Minibinder design against GrpE

The site on GrpE from the Parcubacteria group poses a problem of mixed chemistry. Its helices present aliphatic and aromatic side chains alongside charged and polar ones, so a binder has to cover greasy surface without stranding polar groups away from water. Structures and binding effects alike are computed here, not measured.

Target sequence: MKKNNMAEEKKDLNEQSGNSENNAVNVPDEAKALSDKSSGAGTAADNKSDEKTLEEKYKRALADYQNLLKQTAKEKMEFALFANELMLKEILPVYDHLKMAVEHHSGESTDEWITGVKHVVKQFKDVLEKIGVEEIKVKDKEYDHNIMEAISNEEIEDKSLDGKVAKLVKAGYKLNGKVIAAAKVVVYKVK

Starting binder, 63 residues: SDIDRLLRQLRRQADILLRDDDQDPEGREIARQFLRAFIAVAIANGDYDLAEEAIDRYARDFS

In silico complex, binder last:
Amino acid sequence: MKKNNMAEEKKDLNEQSGNSENNAVNVPDEAKALSDKSSGAGTAADNKSDEKTLEEKYKRALADYQNLLKQTAKEKMEFALFANELMLKEILPVYDHLKMAVEHHSGESTDEWITGVKHVVKQFKDVLEKIGVEEIKVKDKEYDHNIMEAISNEEIEDKSLDGKVAKLVKAGYKLNGKVIAAAKVVVYKVK
Amino acid sequence: SDIDRLLRQLRRQADILLRDDDQDPEGREIARQFLRAFIAVAIANGDYDLAEEAIDRYARDFS
């Protein structure tokens, strides 16, 4: 009973032609520009059937559909890029919190949950580096408003330290060279 | 891939932390962060079906 693996016939049918044909004005779509008071109303608006007018409406509907497809792909690409940066801003505090929990957990690692957290933190770091995320280095640097945010000043008398980073309060990060979270620092200030 | 493994671990650890109804509020908050991270990583990896399922779960468990 071994079919000669005619399964490729099935593959042909469902991938080549059927993969999006329900898109045929599933978006009611010509009415899109106008409004969309409701999704069903657009279809009722087109009861006229002059032959020239019908051809013109068909051409317009086709153009509108093709523009919607282009916009949808562009929107998905922009959303993915935006969501990456937005989600990294949401998850990096989690990563920092978990990293600190692992670093400050001094007891024997007999608890199963701390072992699981350590595992995730290591995998997080590997993925973040692969995506292009890097921590902003601030040690021994002059304050740089492009990559840092000064949250307070520490007054000093040593003029040679004026304007340098005194302390890192919260890590900052870049994604592919773009700052997505400024490092939060304390900056020295001469009286 | 390393990203698929991370997605599995994020979900697994969230499930572990949410197993007990009277669990530590800290554990529940960590699970919330794991699910938020899962959603972000799934979107970044182009796994949009997984992300949508995780968003629906997040809304049920933490809204």

Each round makes one or more replacements in the parent, the best design so far, and is compared with it.

Round 1. D2V, Q33W and A44E together are expected to reduce affinity. In the parent, D2 forms a salt bridge with target K130, Q33 rests on target V94, and A44 grazes target N84. The variant has no reliable placement on the target. The lost charge pair, the bulky indole or the new carboxylate could each be responsible.

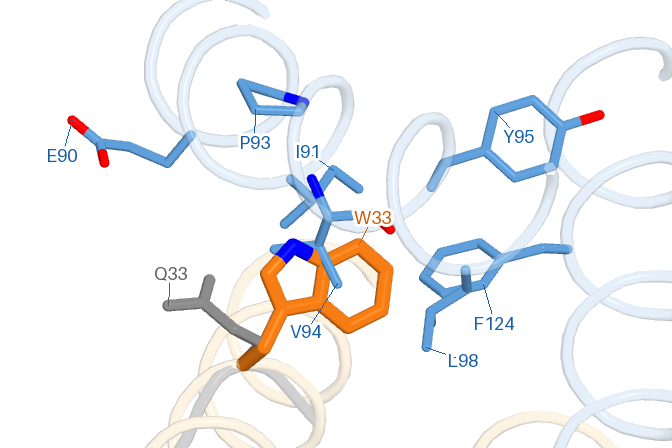
Q33W near target E90, V94 and L98, with the old side chain gray, the new one orange and target residues blue. These views use one predicted model apiece and draw its polar contacts as dashes; only those that persist from model to model count as bonds in the text.

Round 2. A37P is expected to hurt. A37, in the binder's second helix, sits against target I91 and F124, and with proline there the binding mode becomes uncertain. Proline lacks the backbone NH needed for helical hydrogen bonding, so it may distort the helix where it meets this nonpolar patch.

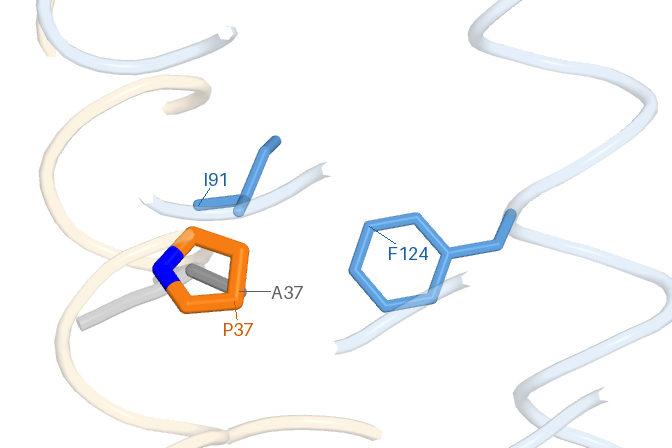
A37P beside target I91 and F124.

Round 3. With R5M, affinity is expected to stay about the same. Arginine and methionine alike only brush target Q123 from the first helix, which suggests that the charge here matters little. Binder L10 loses its contact with target F124 at no apparent cost. The replacement is not kept.

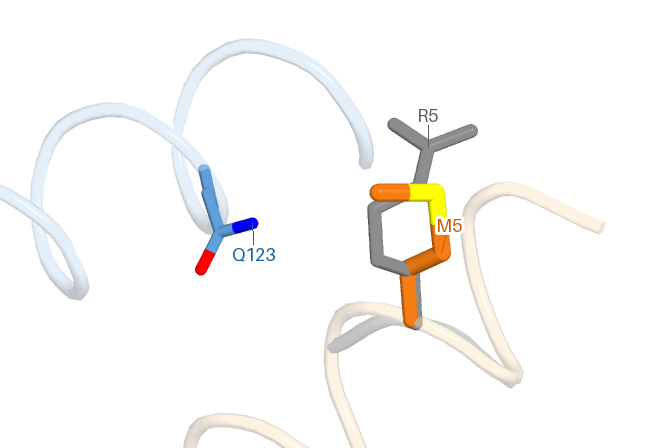
R5M beside target Q123.

Round 4. The combination of I3N, I30Q and A44S is expected to hurt. The parent's I3 lies against target V127, while I30 and A44 just reach target L98 and N84, respectively. No convincing complex emerges for the variant. All three replacements add polarity, plausibly weakening hydrophobic burial, but their effects cannot be separated.

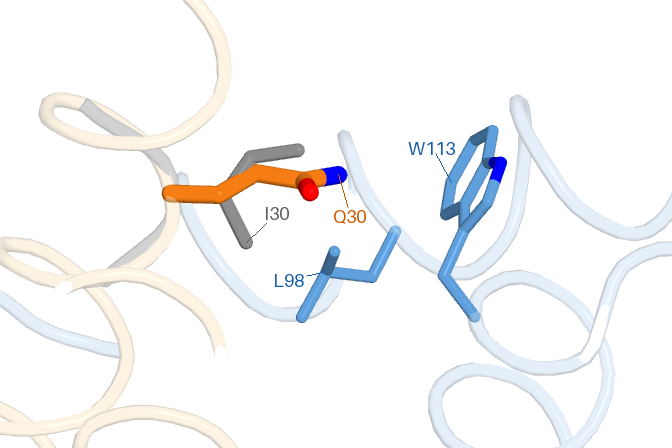
I30Q with target L98 and W113.

Round 5. R36A is expected to reduce affinity. R36 lies along target E90 and forms a salt bridge with it. Alanine offers neither the reach nor the charge, a likely reason why the variant cannot be placed with confidence.

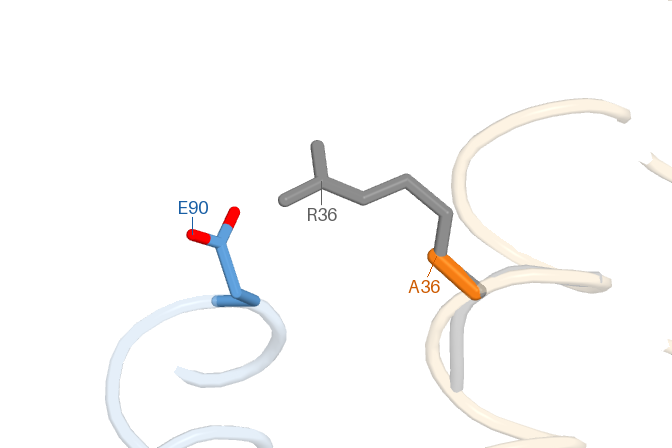
R36A next to target E90.

Round 6. The replacement L10Q is expected to hurt. L10 meets the ring of target F124 in the parent, whereas the variant finds no well-defined position. An amide is probably costly to bury against an aromatic surface that cannot replace its hydrogen bonds to water.

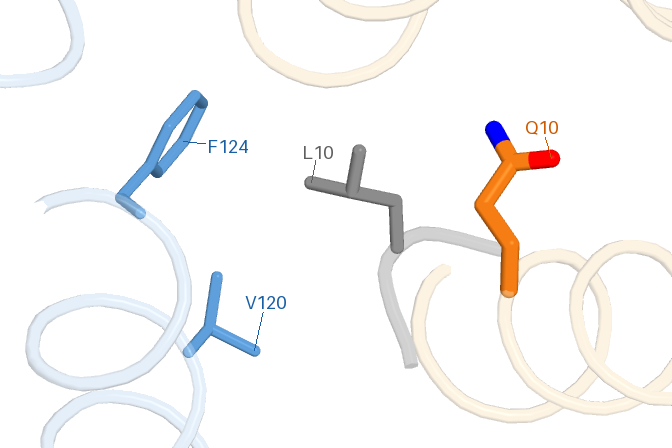
L10Q with target V120 and F124.

Round 7. Made together, R5I, L10K and A40N are expected to reduce affinity. R5 is peripheral, but L10 contacts target F124 and A40 contacts target I91. The variant brings a charge and an amide to these nonpolar spots, and its docking is unresolved. This agrees with round 6, although no single replacement can be blamed.

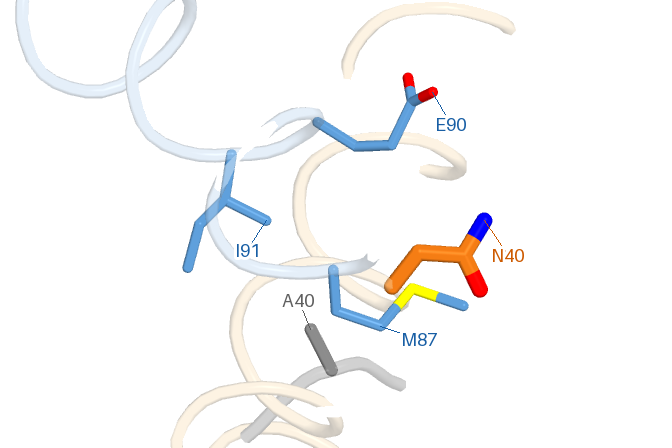
A40N among target M87, E90 and I91.

Round 8. A37M is expected to hurt. Methionine is chemically suited to target I91 and F124, which the parent's alanine touches, yet no dependable complex results. Since methionine is comfortable in helices, the likelier problem is size: there may be room for little more than a methyl group.

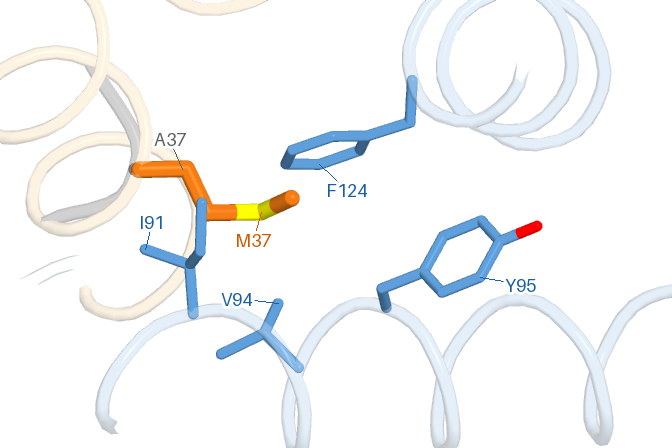
A37M among target I91, V94, Y95 and F124.

Round 9. I3L, L6V and A40P are jointly expected to reduce affinity. In the parent, I3 touches target V127, L6 spans target Q123, F124 and V127, and A40 meets target I91. The new contacts are uncertain. Valine's shorter reach and proline's disruption of the second helix are both plausible causes.

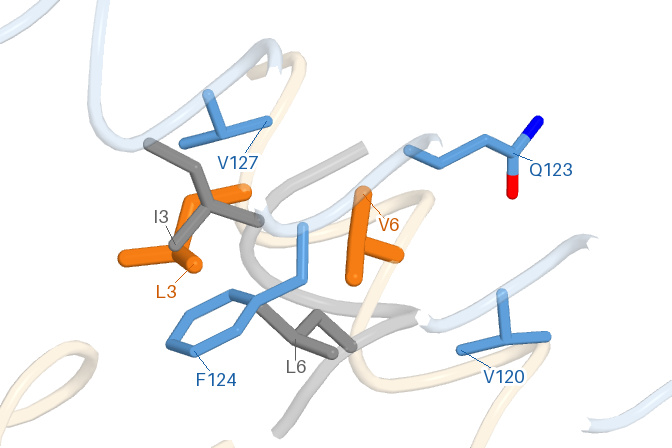
L6V and I3L with target V120, Q123, F124 and V127.

Round 10. Q13L is expected to hurt. Q13 lies over target G116 and V120, a nonpolar surface that would seem to suit leucine, but the variant has no trustworthy binding mode. The contacts do not explain this result.

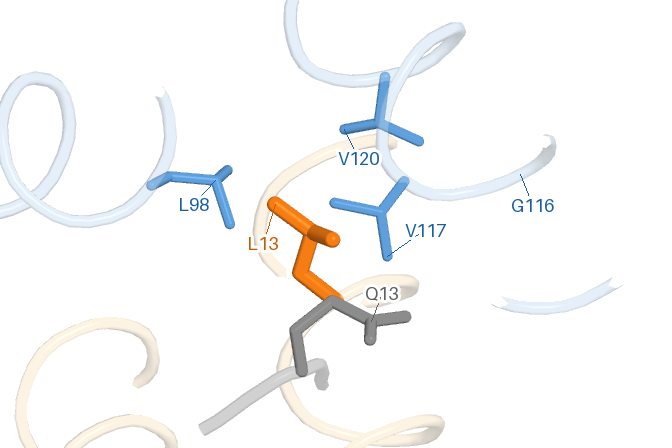
Q13L near target G116, V117 and V120.

Round 11. The replacement L6Y is expected to reduce affinity. L6 nestles among target Q123, F124 and V127, while the tyrosine variant settles into no clear position. A longer, rigid ring ending in a hydroxyl may fit this space poorly. The starting design is still the parent.

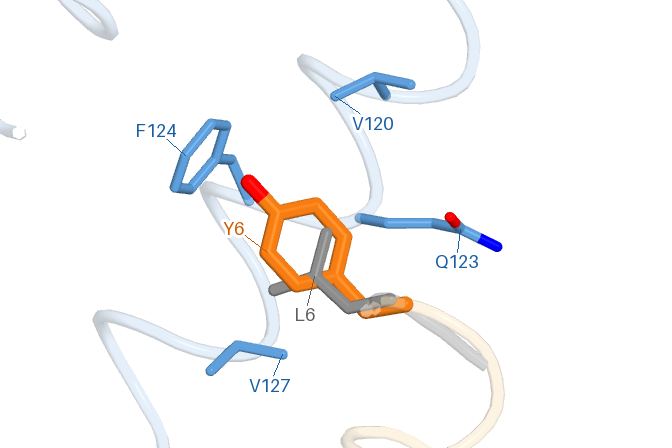
L6Y against target Q123, F124 and V127.

Round 12. Q9N is expected to enhance affinity. Glutamine simply leans on target Q123, whereas asparagine, one methylene shorter, hydrogen bonds to it. The binder also shifts, bringing its I43 against target M87. The gain may come from the better-placed amide, the new seating or both. Q9N is carried forward.

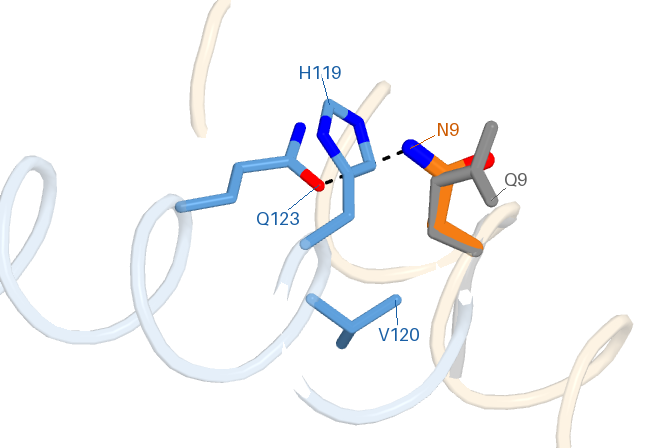
Q9N with target H119, V120 and Q123.

Round 13. R36W is expected to hurt badly. In the shifted parent, R36 rests against target V94 and no longer pairs with target E90. With tryptophan, the complex is poorly defined. Alanine also fared worse in round 5, so the position seems to favor arginine's combination of a flexible stem and a charged tip.

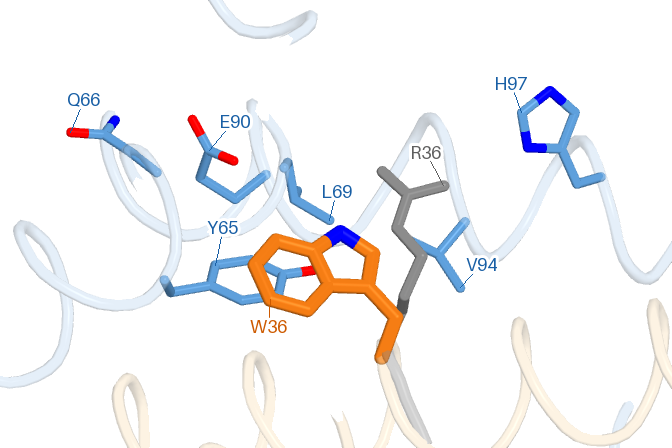
R36W among target Y65, E90, V94 and H97.

Round 14. G27Q is expected to enhance affinity greatly. Glycine makes no consistent contact, but glutamine reaches the indole of target W113. The binder moves again, and its N9 now touches target V120. Covering the aromatic surface probably contributes, and replacing flexible glycine may also steady the second helix. The parent now carries Q9N and G27Q.

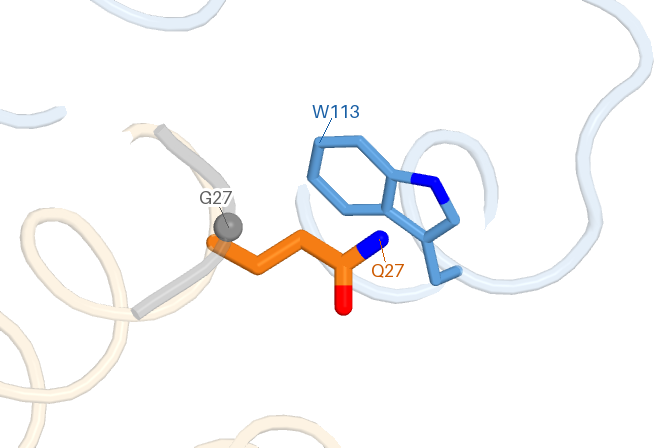
G27Q beside target W113.

Round 15. The set L17E, Q33R and A44Y is expected to reduce affinity sharply. In this parent, L17 covers target W113 and V117, Q33 hydrogen bonds to target H97 and lies against both it and target L98, and A44 meets target M87. The variant cannot be positioned reliably. A carboxylate in a hydrophobic patch is an obvious suspect, but a lost hydrogen bond or crowding by tyrosine could also matter.

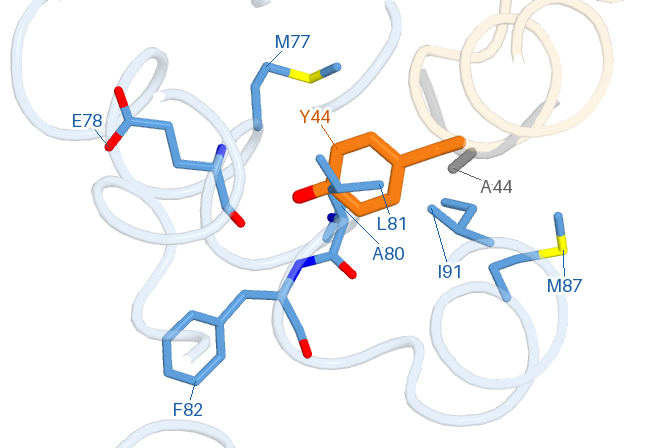
A44Y near target L81, F82, M87 and I91.

Round 16. Q13W, I30V and A40L together are expected to help. W13 covers target G116 and V120 as glutamine did, perhaps using the space over glycine for its flat ring. L40 keeps alanine's contact with target I91 and extends to target M87 and E90. V30 retains target V117 but gives up target A101 and W113, and binder N9 loses target V120. Broader burial at positions 13 and 40 may outweigh these losses, though no replacement is tested alone. All three pass into the parent.

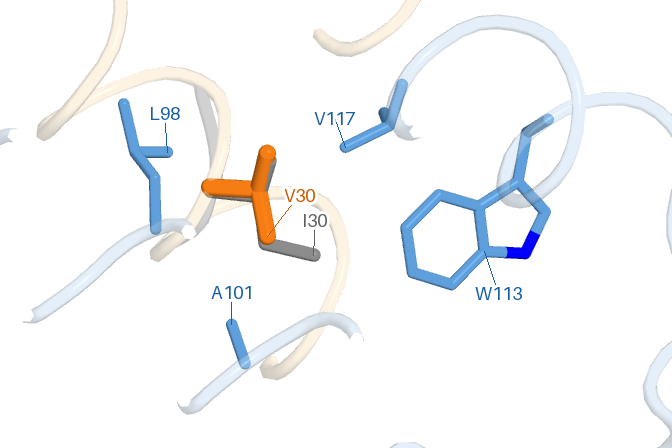
I30V with target L98, A101, W113 and V117.

Round 17. L17V is expected to hurt severely. Valine still touches target W113, as leucine does, and binder N9 and V30 even gain packing against target Q123 and W113, respectively. The contacts therefore do not account for the drop. Shorter, β-branched valine may cover the indole less fully or destabilize the helix. L17 stays.

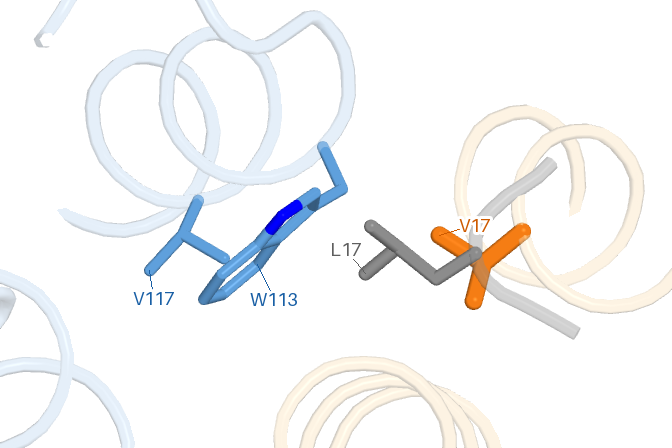
L17V beside target W113 and V117.

The best design is the one from round 16, carrying Q9N, Q13W, G27Q, I30V and A40L. Its interface is confidently modelled, and it is predicted to bind far better than the starting design.

Final sequence: SDIDRLLRNLRRWADILLRDDDQDPEQREVARQFLRAFILVAIANGDYDLAEEAIDRYARDFS

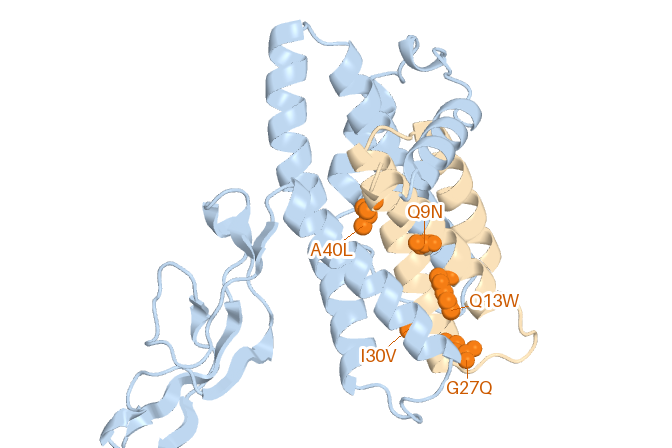
The whole final complex, with the target pale blue, the binder pale orange and the side chains that differ from the start as orange spheres.

The predictions favor a binder that covers the target's hydrophobic strip with two helices. On the first, they favor leucine at 6 against target F124 and V127, a nonpolar residue such as leucine at 10 against target V120, and leucine at 17 against target W113. On the second, they favor glutamine at 27, also on target W113, and a small alanine at 37 against target F124. Binder W13, V30 and L40 are supported only as a set. Binder F34 lies among target L98, V117 and V120, and the third helix meets target L54, Y58, K59, L62 and Y65, but no replacement tests these contacts.

Around that strip, the predictions favor polar side chains of suitable reach: asparagine at 9 for target Q123, and arginine at 36, which in the final complex rests on target V94 and hydrogen bonds to target Y58. Binder D2, E26 and E29 add polar links to target K130, H105 and H97, respectively, though their individual value is unknown. The predictions argue against proline in the second helix, polar or charged groups in place of the interface leucines, extra bulk at 6 or 37, and shortening leucine to valine at 17.